# Designing a nanobody against a DUF3846 domain-containing protein

The target is a DUF3846 domain-containing protein, or possibly one domain of it: MTNEKCFEVHAELVVRPTGQDVDDIMVSALEGGICYWCDRVTVEGQYLGKYASEQISRGGTLKVHVTEPFDEQDTEWYELDIEKFIQGFRLWLENGGDCYGAVSGDGKVDCGEIDAGCADAIIQYALFGDLVFG

The starting nanobody, numbered sequentially along its chain: EVQLVESGGGLVQPGGSLTLSCAASGSISSSYSLAWYRQAPGKKRELVAGILSNGIEIYMDSVKGRFTISRDNAKNSVYLQMNSLRAEDTAVYYCAAHLYRRRDPPDDYWGQGTLVTVSS

Predicted complex (target, then binder):
């Protein structure tokens, strides 16, 4: 006879993505994940690295254009910075988005396990607070 | 090996327009991201506009609404339409390509540059 009693454990894990992890996720988002709802990105001010994907890990801002606005204000442009990215990453984790186990028990991130779909979700959480597209 | 050759630079008055072209020799697959950079004397080279393999266009803030990037994969070419040109757009413009499919991207390919001068 199988004992089917279930128990609930609540625990906290501190996740420590590096600047390179942020850059890698941004590459996956910009080069693959978000193109079905985003058509344009503007780098605010000066580039802080070589590419747009390196802007936010270095403290900069990207302006991200939504091709077909979804809110009542018809908001077309959203700003992405490191603070929003971190909140998006947190929401993604809290909503069970890490289905491939990119985050290890020691809090390190393996971006090889964050595909274009995961990167898309992280950016949507960062900009919209929820998954809106897809 | 990929080589990039820019053309279309020249002298133009403020408010004028130019179209820059960049032709690739060799094989550039549709997976390459293509971009235009510029470098003014005494300044760092900066990314003006990029077009990703998925069609997302990237622009620096100061050229948004004035410049348009486009690509033609059949001709292995990328273009930069520059409208409403200003004196601060004066620079050598470089075409660049890179393959983004790797986590650790390979070396970029660069053209030799074409000079754009915006002056009265």
């Amino acid at each position: 006879m199988t004992n089917e009693k279930c128990f609930e454990v609540h625990a906290e894990l501190v996740v420590r993505p590096t600047g390179q992890d942020v850059d890698d996720i941004m590459v996956s988002a910009l080069e693959g994940g978000i193109c079905y709802w985003c058509d344009r990105v503007t780098v605010e001010g000066q580039y802080l690295g070589k590419y747009a994907s390196e802007q936010i890990s270095r403290g900069g801002t990207l302006k991200v254009h939504v091709t077909e606005p979804f809110d009542e204000q018809d908001t077309e442009w959203y700003e992405l910075d490191i603070e929003k990215f971190i909140q998006g990453f947190r929401l993604w984790l809290e909503n069970g988005g890490d289905c491939y186990g990119a985050v290890s028990g020691d809090g390190k991130v393996d971006c090889g396990e964050i595909d274009a779909g995961c990167a898309d979700a992280i950016i949507q959480y960062a900009l919209f607070g929820d998954l809106v597209f897809g | 090996e990929v080589q990039l050759v820019e053309s279309g630079g020249g002298l133009v008055q403020p408010g004028g327009s130019l179209t820059l072209s960049c032709a690739a020799s060799g094989s550039i697959s549709s997976s390459y991201s293509l971009a235009w950079y510029r470098q003014a004397p005494g300044k760092k080279r900066e990314l003006v506009a990029g077009i990703l393999s998925n069609g997302i266009e990237i622009y620096m803030d100061s050229v948004k609404g004035r410049f348009t990037i486009s690509r033609d994969n059949a001709k292995n070419s990328v273009y930069l339409q520059m409208n409403s040109l200003r004196a601060e757009d004066t620079a050598v413009y470089y075409c660049a390509a890179h393959l983004y499919r790797r986590r650790d991207p390979p070396d970029d390919y660069w053209g030799q540059g074409t000079l754009v001068t915006v002056s009265s």

All structures and binding effects described here are computed, and none has been measured.

1. Problem: What does p.Ser31Lys + p.Ile56Leu + p.Pro105Asp + p.Pro106Ser, spanning all three binding loops (CDRs), do to the starting nanobody? Solution: Predicted affinity falls sharply, and the starting design remains the incumbent, the best so far. The mutant cannot be placed reliably on the target. Of the replaced residues, only Ile56 makes steady contact, against target Leu30, Ile34 and Cys35. Leucine may fit differently there, or losing the prolines may loosen CDR3, but these effects cannot be separated.

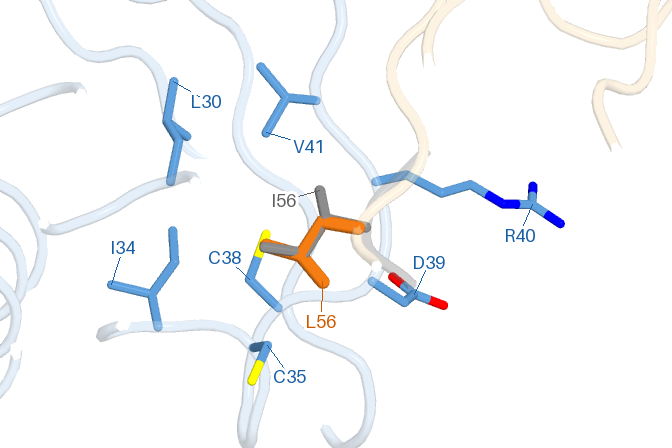
The p.Ile56Leu mutation overlaid on the incumbent's pose, old side chain gray and new orange, with target residues including Leu30, Ile34 and Cys35 in blue. Dashes in these pictures mark polar contacts in a single prediction; the text counts only contacts that most of the models share.

2. Problem: How does p.Ile28Val + p.Tyr100Phe + p.Arg103Gly + p.Asp108Glu, in CDR1 and CDR3, fare? Solution: The modelled interface improves, and this mutant becomes the incumbent. Binder Tyr100 rests against target Glu31, whereas the less polar Phe100 also reaches target Val27 and Tyr51. Binder Glu108 keeps aspartate's hydrogen bond to target Tyr51 and adds a salt bridge to target Lys50, plausibly through its extra length. Binder Gly103 gives up a salt bridge to target Asp24, and position 28 has no steady contact either way. The credit belongs to the set.

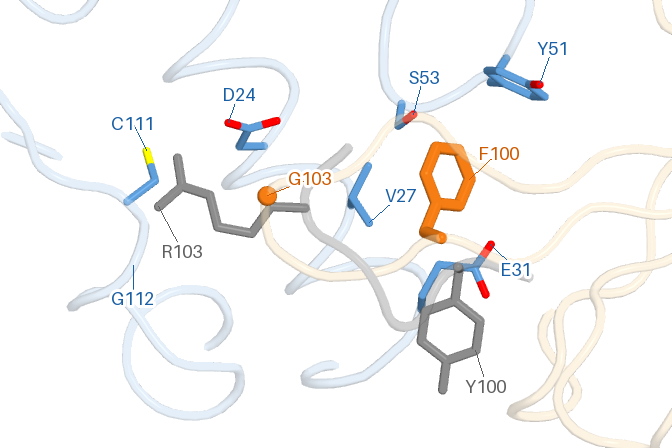
The p.Tyr100Phe + p.Arg103Gly mutations, with target Asp24, Val27, Glu31 and Tyr51.

3. Problem: What follows from p.Ser33Val in CDR1? Solution: A large predicted loss follows, so the incumbent stays. Binder Ser33 hydrogen-bonds to target Glu31, while the mutant has no dependable bound arrangement. Valine lacks a hydroxyl and would put a branched, nonpolar group beside a carboxylate, a likely source of the loss.

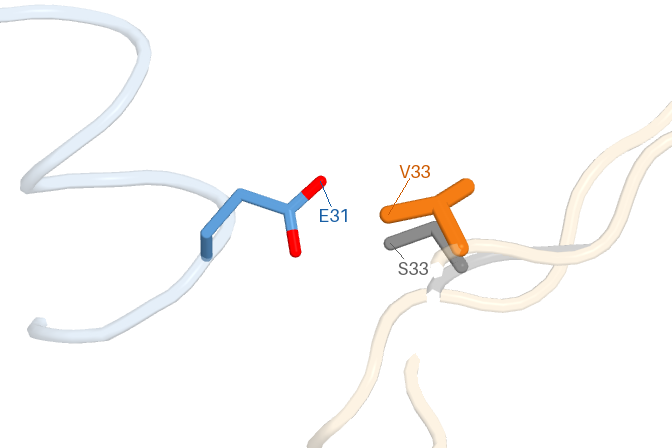
The p.Ser33Val mutation overlaid on the incumbent's pose, with target Glu31.

4. Problem: What happens when p.His98Tyr exchanges one ring for another in CDR3? Solution: Predicted affinity rises, and Tyr98 is carried forward. Both rings lie against target Tyr51, but binder framework residue Met60 now also meets target Val43 and Tyr47. The larger ring may seat the nanobody a little differently, with benefits beyond its own contact.

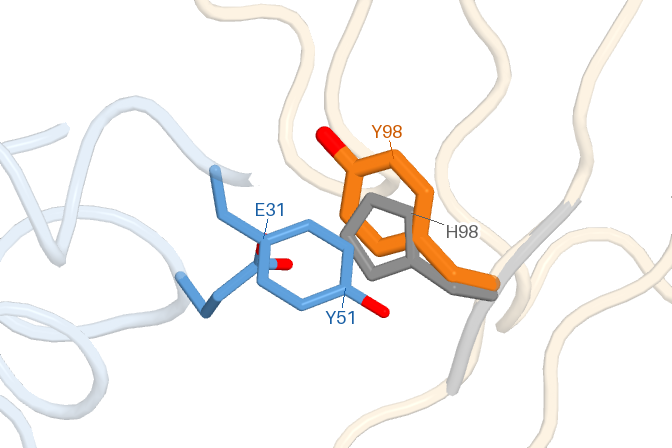
The p.His98Tyr mutation, with target Glu31 and Tyr51.

5. Problem: Does p.Arg102Lys, which preserves a positive charge in CDR3, alter the prediction? Solution: Predicted affinity is essentially unchanged, and the incumbent keeps Arg102. Either residue hydrogen-bonds to the backbone of target Cys111 and Ile114 and leans on target Gly112. Both are long hydrogen-bond donors, which probably makes them interchangeable here.

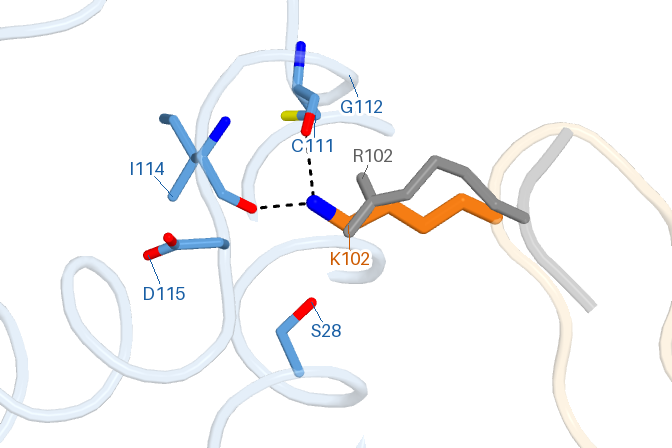
The p.Arg102Lys mutation, with target Cys111, Gly112 and Ile114.

6. Problem: What is the effect of p.Leu52Arg + p.Tyr59Leu + p.Phe100Ile + p.Glu108Phe, across CDR2 and CDR3? Solution: The modelled interface deteriorates severely, and the mutant is dropped. No trustworthy placement emerges. In the incumbent, Leu52 covers target Leu30 and Glu31, Tyr59 pairs its backbone with target Val41 and Val43, and Phe100 and Glu108 both engage target Tyr51. Putting a charge at 52, removing the ring at 100 or forfeiting the salt bridge from 108 to target Lys50 could each contribute.

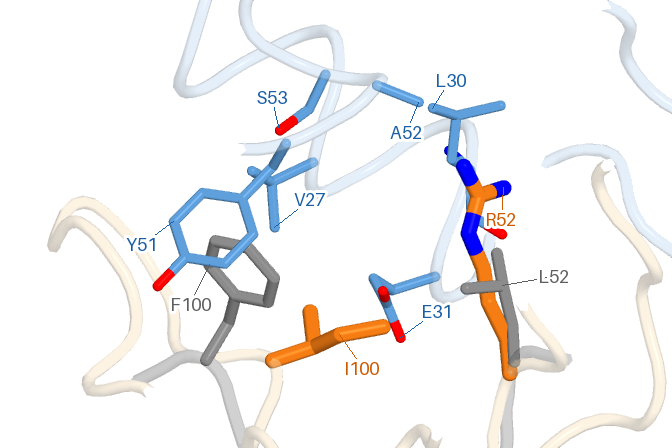
The p.Leu52Arg + p.Phe100Ile mutations overlaid on the incumbent's pose, with target Val27, Leu30, Glu31 and Tyr51.

7. Problem: Where does p.Ser53Asp + p.Ile56Leu + p.Tyr98Met + p.Arg102Gln, in the same loops, lead? Solution: It brings a large predicted loss and is not kept. Binder Ser53 only grazes target Glu31, but Asp53 brings a like charge close, probably causing repulsion. Binder Leu56 keeps target Cys38 while trading Cys35 for Asp39 and Val41, and binder Met98 still meets target Tyr51. Binder Gln102 retains target Cys111 but shifts from Gly112 and Ile114 to Asp24 and Ser28. Binder Met60 and Phe100 also lose target Val43 and Val27, respectively, so repulsion may be only one cause.

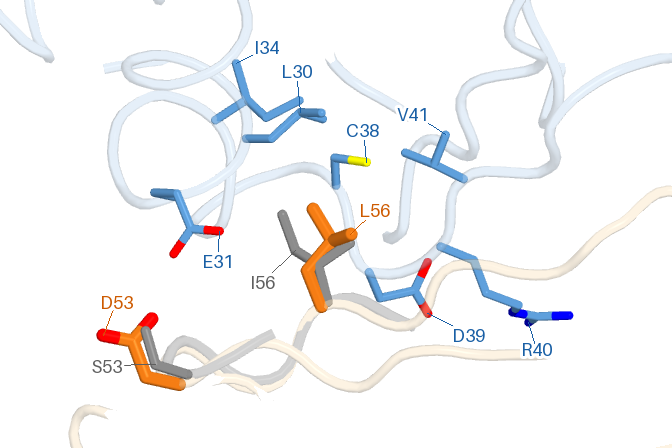
The p.Ser53Asp + p.Ile56Leu mutations, with target Glu31, Cys38, Asp39 and Val41.

8. Problem: How does the aromatic-to-aliphatic CDR3 mutation p.Tyr98Ile compare with the incumbent? Solution: Predicted affinity holds about level, and Tyr98 stays. Isoleucine also sits against target Tyr51, and binder Arg102 gains a hydrogen bond to the backbone of target Gly112. An aromatic ring at 98 therefore appears optional.

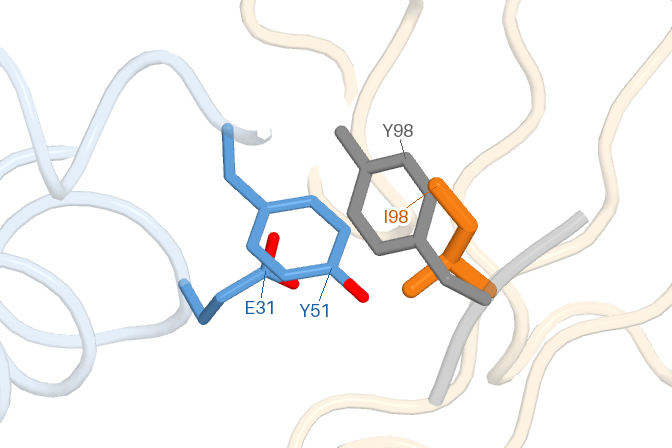
The p.Tyr98Ile mutation, with target Glu31 and Tyr51.

9. Problem: What comes of p.Leu99Arg + p.Arg102Lys + p.Pro105Glu, all within CDR3? Solution: The result is a predicted gain and a new incumbent. Binder positions 99 and 105 make no lasting target contact before or after. Binder Lys102 still rests on target Gly112 and hydrogen-bonds to its backbone, replacing arginine's bonds to target Cys111 and Ile114. The contacts do not explain the gain. Since lysine alone is neutral in mutant 5, an indirect effect on loop shape is possible.

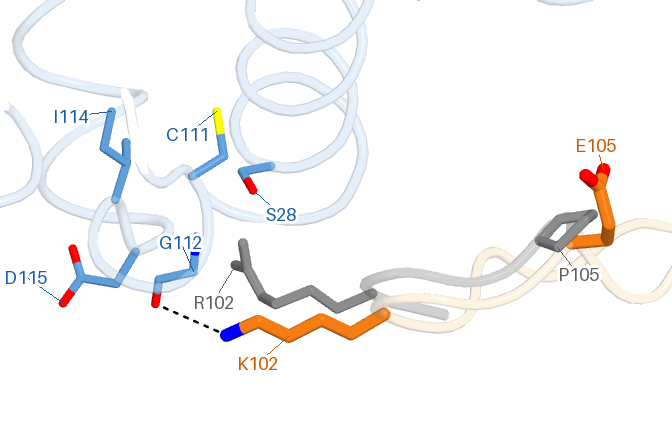
The p.Arg102Lys + p.Pro105Glu mutations, with target Cys111, Gly112 and Ile114.

10. Problem: What does removing a CDR3 hydroxyl through p.Tyr98Phe do? Solution: Predicted affinity falls, so the incumbent stands. The ring still contacts target Tyr51, but binder Glu108 no longer nestles against target Lys50. A simple need for the hydroxyl is doubtful, because isoleucine also lacks one and is tolerated in mutant 8. A subtle repositioning of the loop may be responsible.

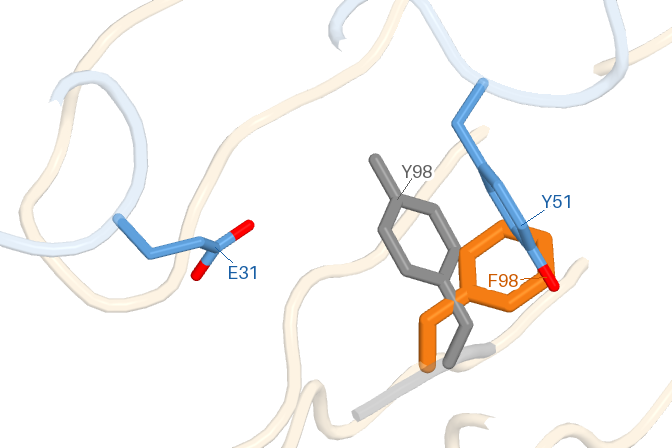
The p.Tyr98Phe mutation, with target Glu31 and Tyr51.

11. Problem: How does the design respond to p.Tyr98His + p.Phe100Tyr + p.Pro106Ser + p.Glu108Asp in CDR3? Solution: The modelled interface deteriorates greatly, and none of these mutations is retained. All four positions still contact target Tyr51, with serine hydrogen-bonding where proline packed, and binder Asp108 keeps the salt bridge to target Lys50. However, binder Tyr100 loses target Val27 and Glu31, binder Ser33 and Leu52 also lose that glutamate, and binder Lys102 stops packing against target Gly112. Holding target Tyr51 apparently cannot compensate for these losses.

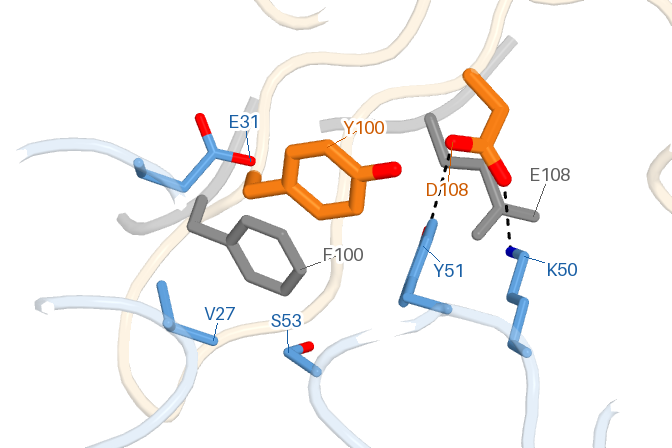
The p.Phe100Tyr + p.Glu108Asp mutations, with target Val27, Glu31, Lys50 and Tyr51.

12. Problem: What if p.Glu57Leu + p.Tyr98Leu + p.Glu108Ile makes CDR2 and CDR3 more hydrophobic? Solution: Predicted affinity falls steeply, leaving the incumbent in place. The mutant's position is too uncertain to read contacts from. Binder Glu57 bonds to target Asp39 and Val41 through backbone atoms that leucine also has, and Tyr98's contact with target Tyr51 can be made by an aliphatic residue. Binder Ile108, unable to form glutamate's polar bonds to target Lys50 and Tyr51, is thus a reasonable but unproven suspect.

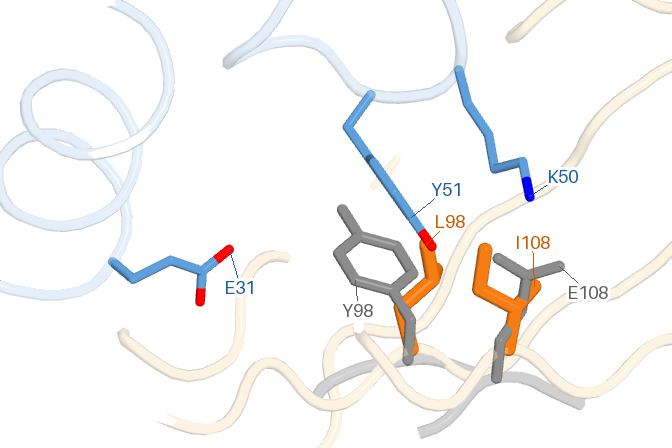
The p.Tyr98Leu + p.Glu108Ile mutations overlaid on the incumbent's pose, with target Glu31, Lys50 and Tyr51.

13. Problem: What results when p.Ile58Met lengthens a CDR2 side chain? Solution: The predicted loss is large, and Ile58 is retained. Isoleucine touches target Ala52, and methionine additionally reaches target Leu30 and Val41. Meanwhile, binder Met60 and Lys102 lose their packing against target Val43 and Gly112, respectively. The longer chain may wedge the partners out of alignment, so extra local contact need not mean better fit.

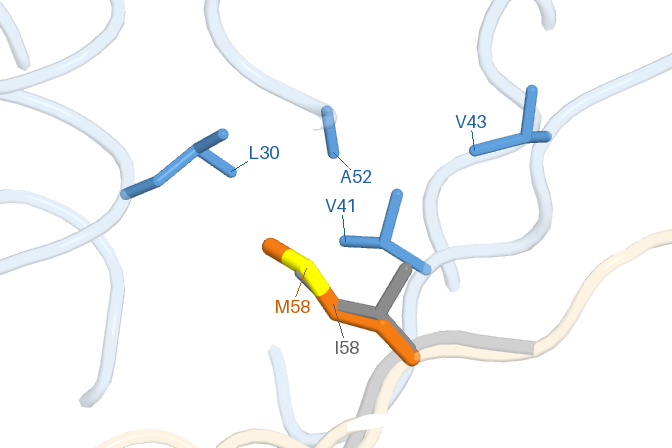
The p.Ile58Met mutation, with target Leu30, Val41, Val43 and Ala52.

14. Problem: How does p.Glu57Asp + p.Tyr98Glu + p.Glu108Lys, in CDR2 and CDR3, turn out? Solution: The modelled interface deteriorates, and the incumbent continues. Binder Asp57 preserves the backbone pairing with target Asp39 and Val41, but binder Glu98 scarcely reaches target Tyr51. Binder Lys108 still bonds to that tyrosine, yet its reversed charge cannot pair with target Lys50. Elsewhere, binder Ile56 and Asp61 gain target Arg40 and Gly45, while binder Ser33, Tyr37 and Met60 lose links to target Glu31, Lys50 and Val43, respectively. The CDR3 mutations seem the likelier causes, though neither is isolated.

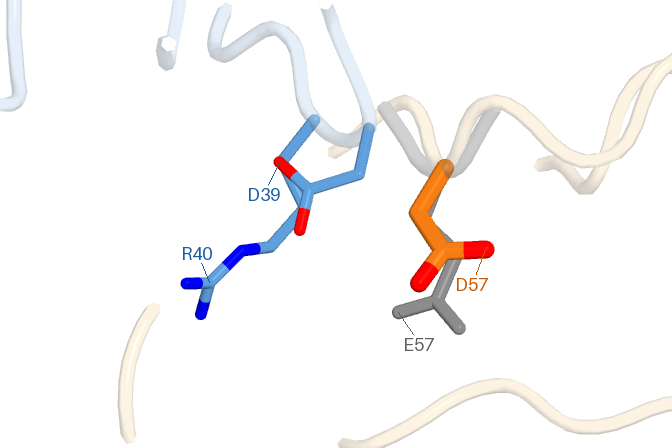
The p.Glu57Asp mutation, with target Asp39 and Arg40.

15. Problem: What does adding a CDR3 hydroxyl through p.Phe100Tyr do on its own? Solution: It gives a predicted loss, so Phe100 remains. Tyrosine keeps target Val27 and Tyr51 but leaves target Glu31, which also loses its hydrogen bond from binder Ser33. Binder Lys102 moves its packing from target Gly112 to Cys111, and binder Ile56 picks up target Arg40. The hydroxyl seems to disturb the fit around the glutamate, suggesting that phenylalanine contributes to the gain in mutant 2.

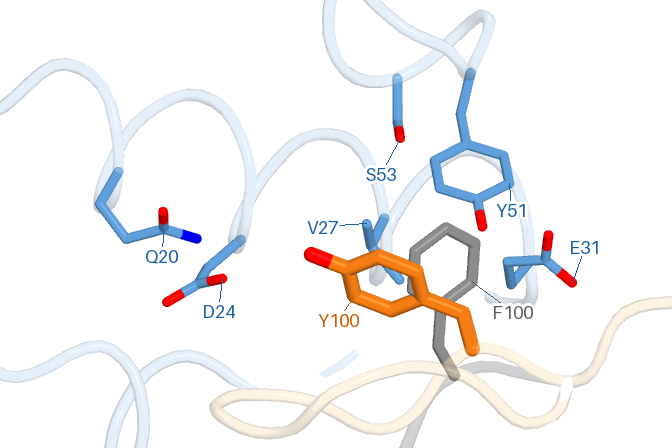
The p.Phe100Tyr mutation, with target Val27, Glu31 and Tyr51.

16. Problem: What happens when p.Glu108Tyr swaps an acid for an aromatic residue in CDR3? Solution: Predicted affinity falls a long way, and the mutant is set aside. Binder Glu108 lies along target Lys50, forms a salt bridge with it and hydrogen-bonds to target Tyr51. Its replacement finds no stable partner, and the nanobody docks differently. This single mutation suggests that the carboxylate helps fix the binder's orientation.

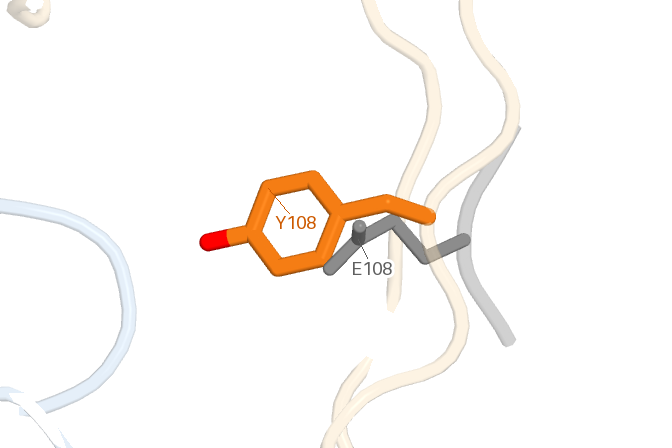
The p.Glu108Tyr mutation, with the incumbent overlaid on the mutant's pose and no target residue near enough to draw.

17. Problem: What is the outcome of p.Ile56Leu + p.Pro106Ser + p.Glu108Ser, in CDR2 and CDR3? Solution: A large predicted loss leaves the incumbent unchanged. No convincing bound structure is found. In the incumbent, Ile56 lies against target Cys35, Cys38 and Asp39, Pro106 against target Tyr51, and Glu108 bridges to target Lys50. Short, neutral serine cannot replace that bridge, although any of the mutations may contribute.

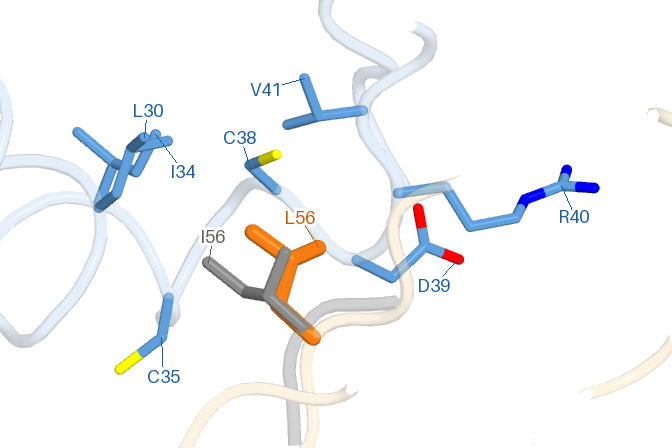
The p.Ile56Leu mutation overlaid on the incumbent's pose, with target Cys35, Cys38 and Asp39.

The best design overall is mutant 9, a large predicted gain over the start, with a confidently modelled interface. It carries p.Ile28Val + p.His98Tyr + p.Leu99Arg + p.Tyr100Phe + p.Arg102Lys + p.Arg103Gly + p.Pro105Glu + p.Asp108Glu.

Its sequence is: EVQLVESGGGLVQPGGSLTLSCAASGSVSSSYSLAWYRQAPGKKRELVAGILSNGIEIYMDSVKGRFTISRDNAKNSVYLQMNSLRAEDTAVYYCAAYRFRKGDEPDEYWGQGTLVTVSS

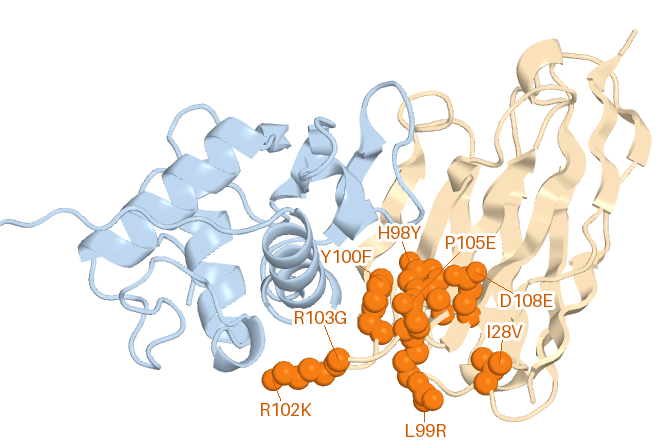
The whole final complex, target pale blue and binder pale orange, with side chains that differ from the start as orange spheres.

Against this target, the predictions favor a binder whose backbone at 57, 59 and 61 pairs with the target strand at Asp39, Val41 and Val43. Binder framework residues Tyr37, Glu46, Leu47 and Met60 surround target Tyr47. Around target Leu30 and Glu31, the favored binder residues are a small hydrogen-bond donor at 33, asparagine at 54, and nonpolar Leu52 and Phe100, with isoleucines nearby at 56 and 58. Target Lys50 and Tyr51 are best served by glutamate at binder 108 and tyrosine at 98, where isoleucine also appears acceptable. Lysine or arginine at binder 102 reaches the backbone around target Gly112.

The predictions disfavor binder Val33, Met58, His98, Phe98, Tyr100 and Tyr108, each compared in isolation. With less certainty, because the evidence comes from combined mutations, they also argue against a charge at 52, an acid at 53, leucine at 56 and other non-acidic residues at 108.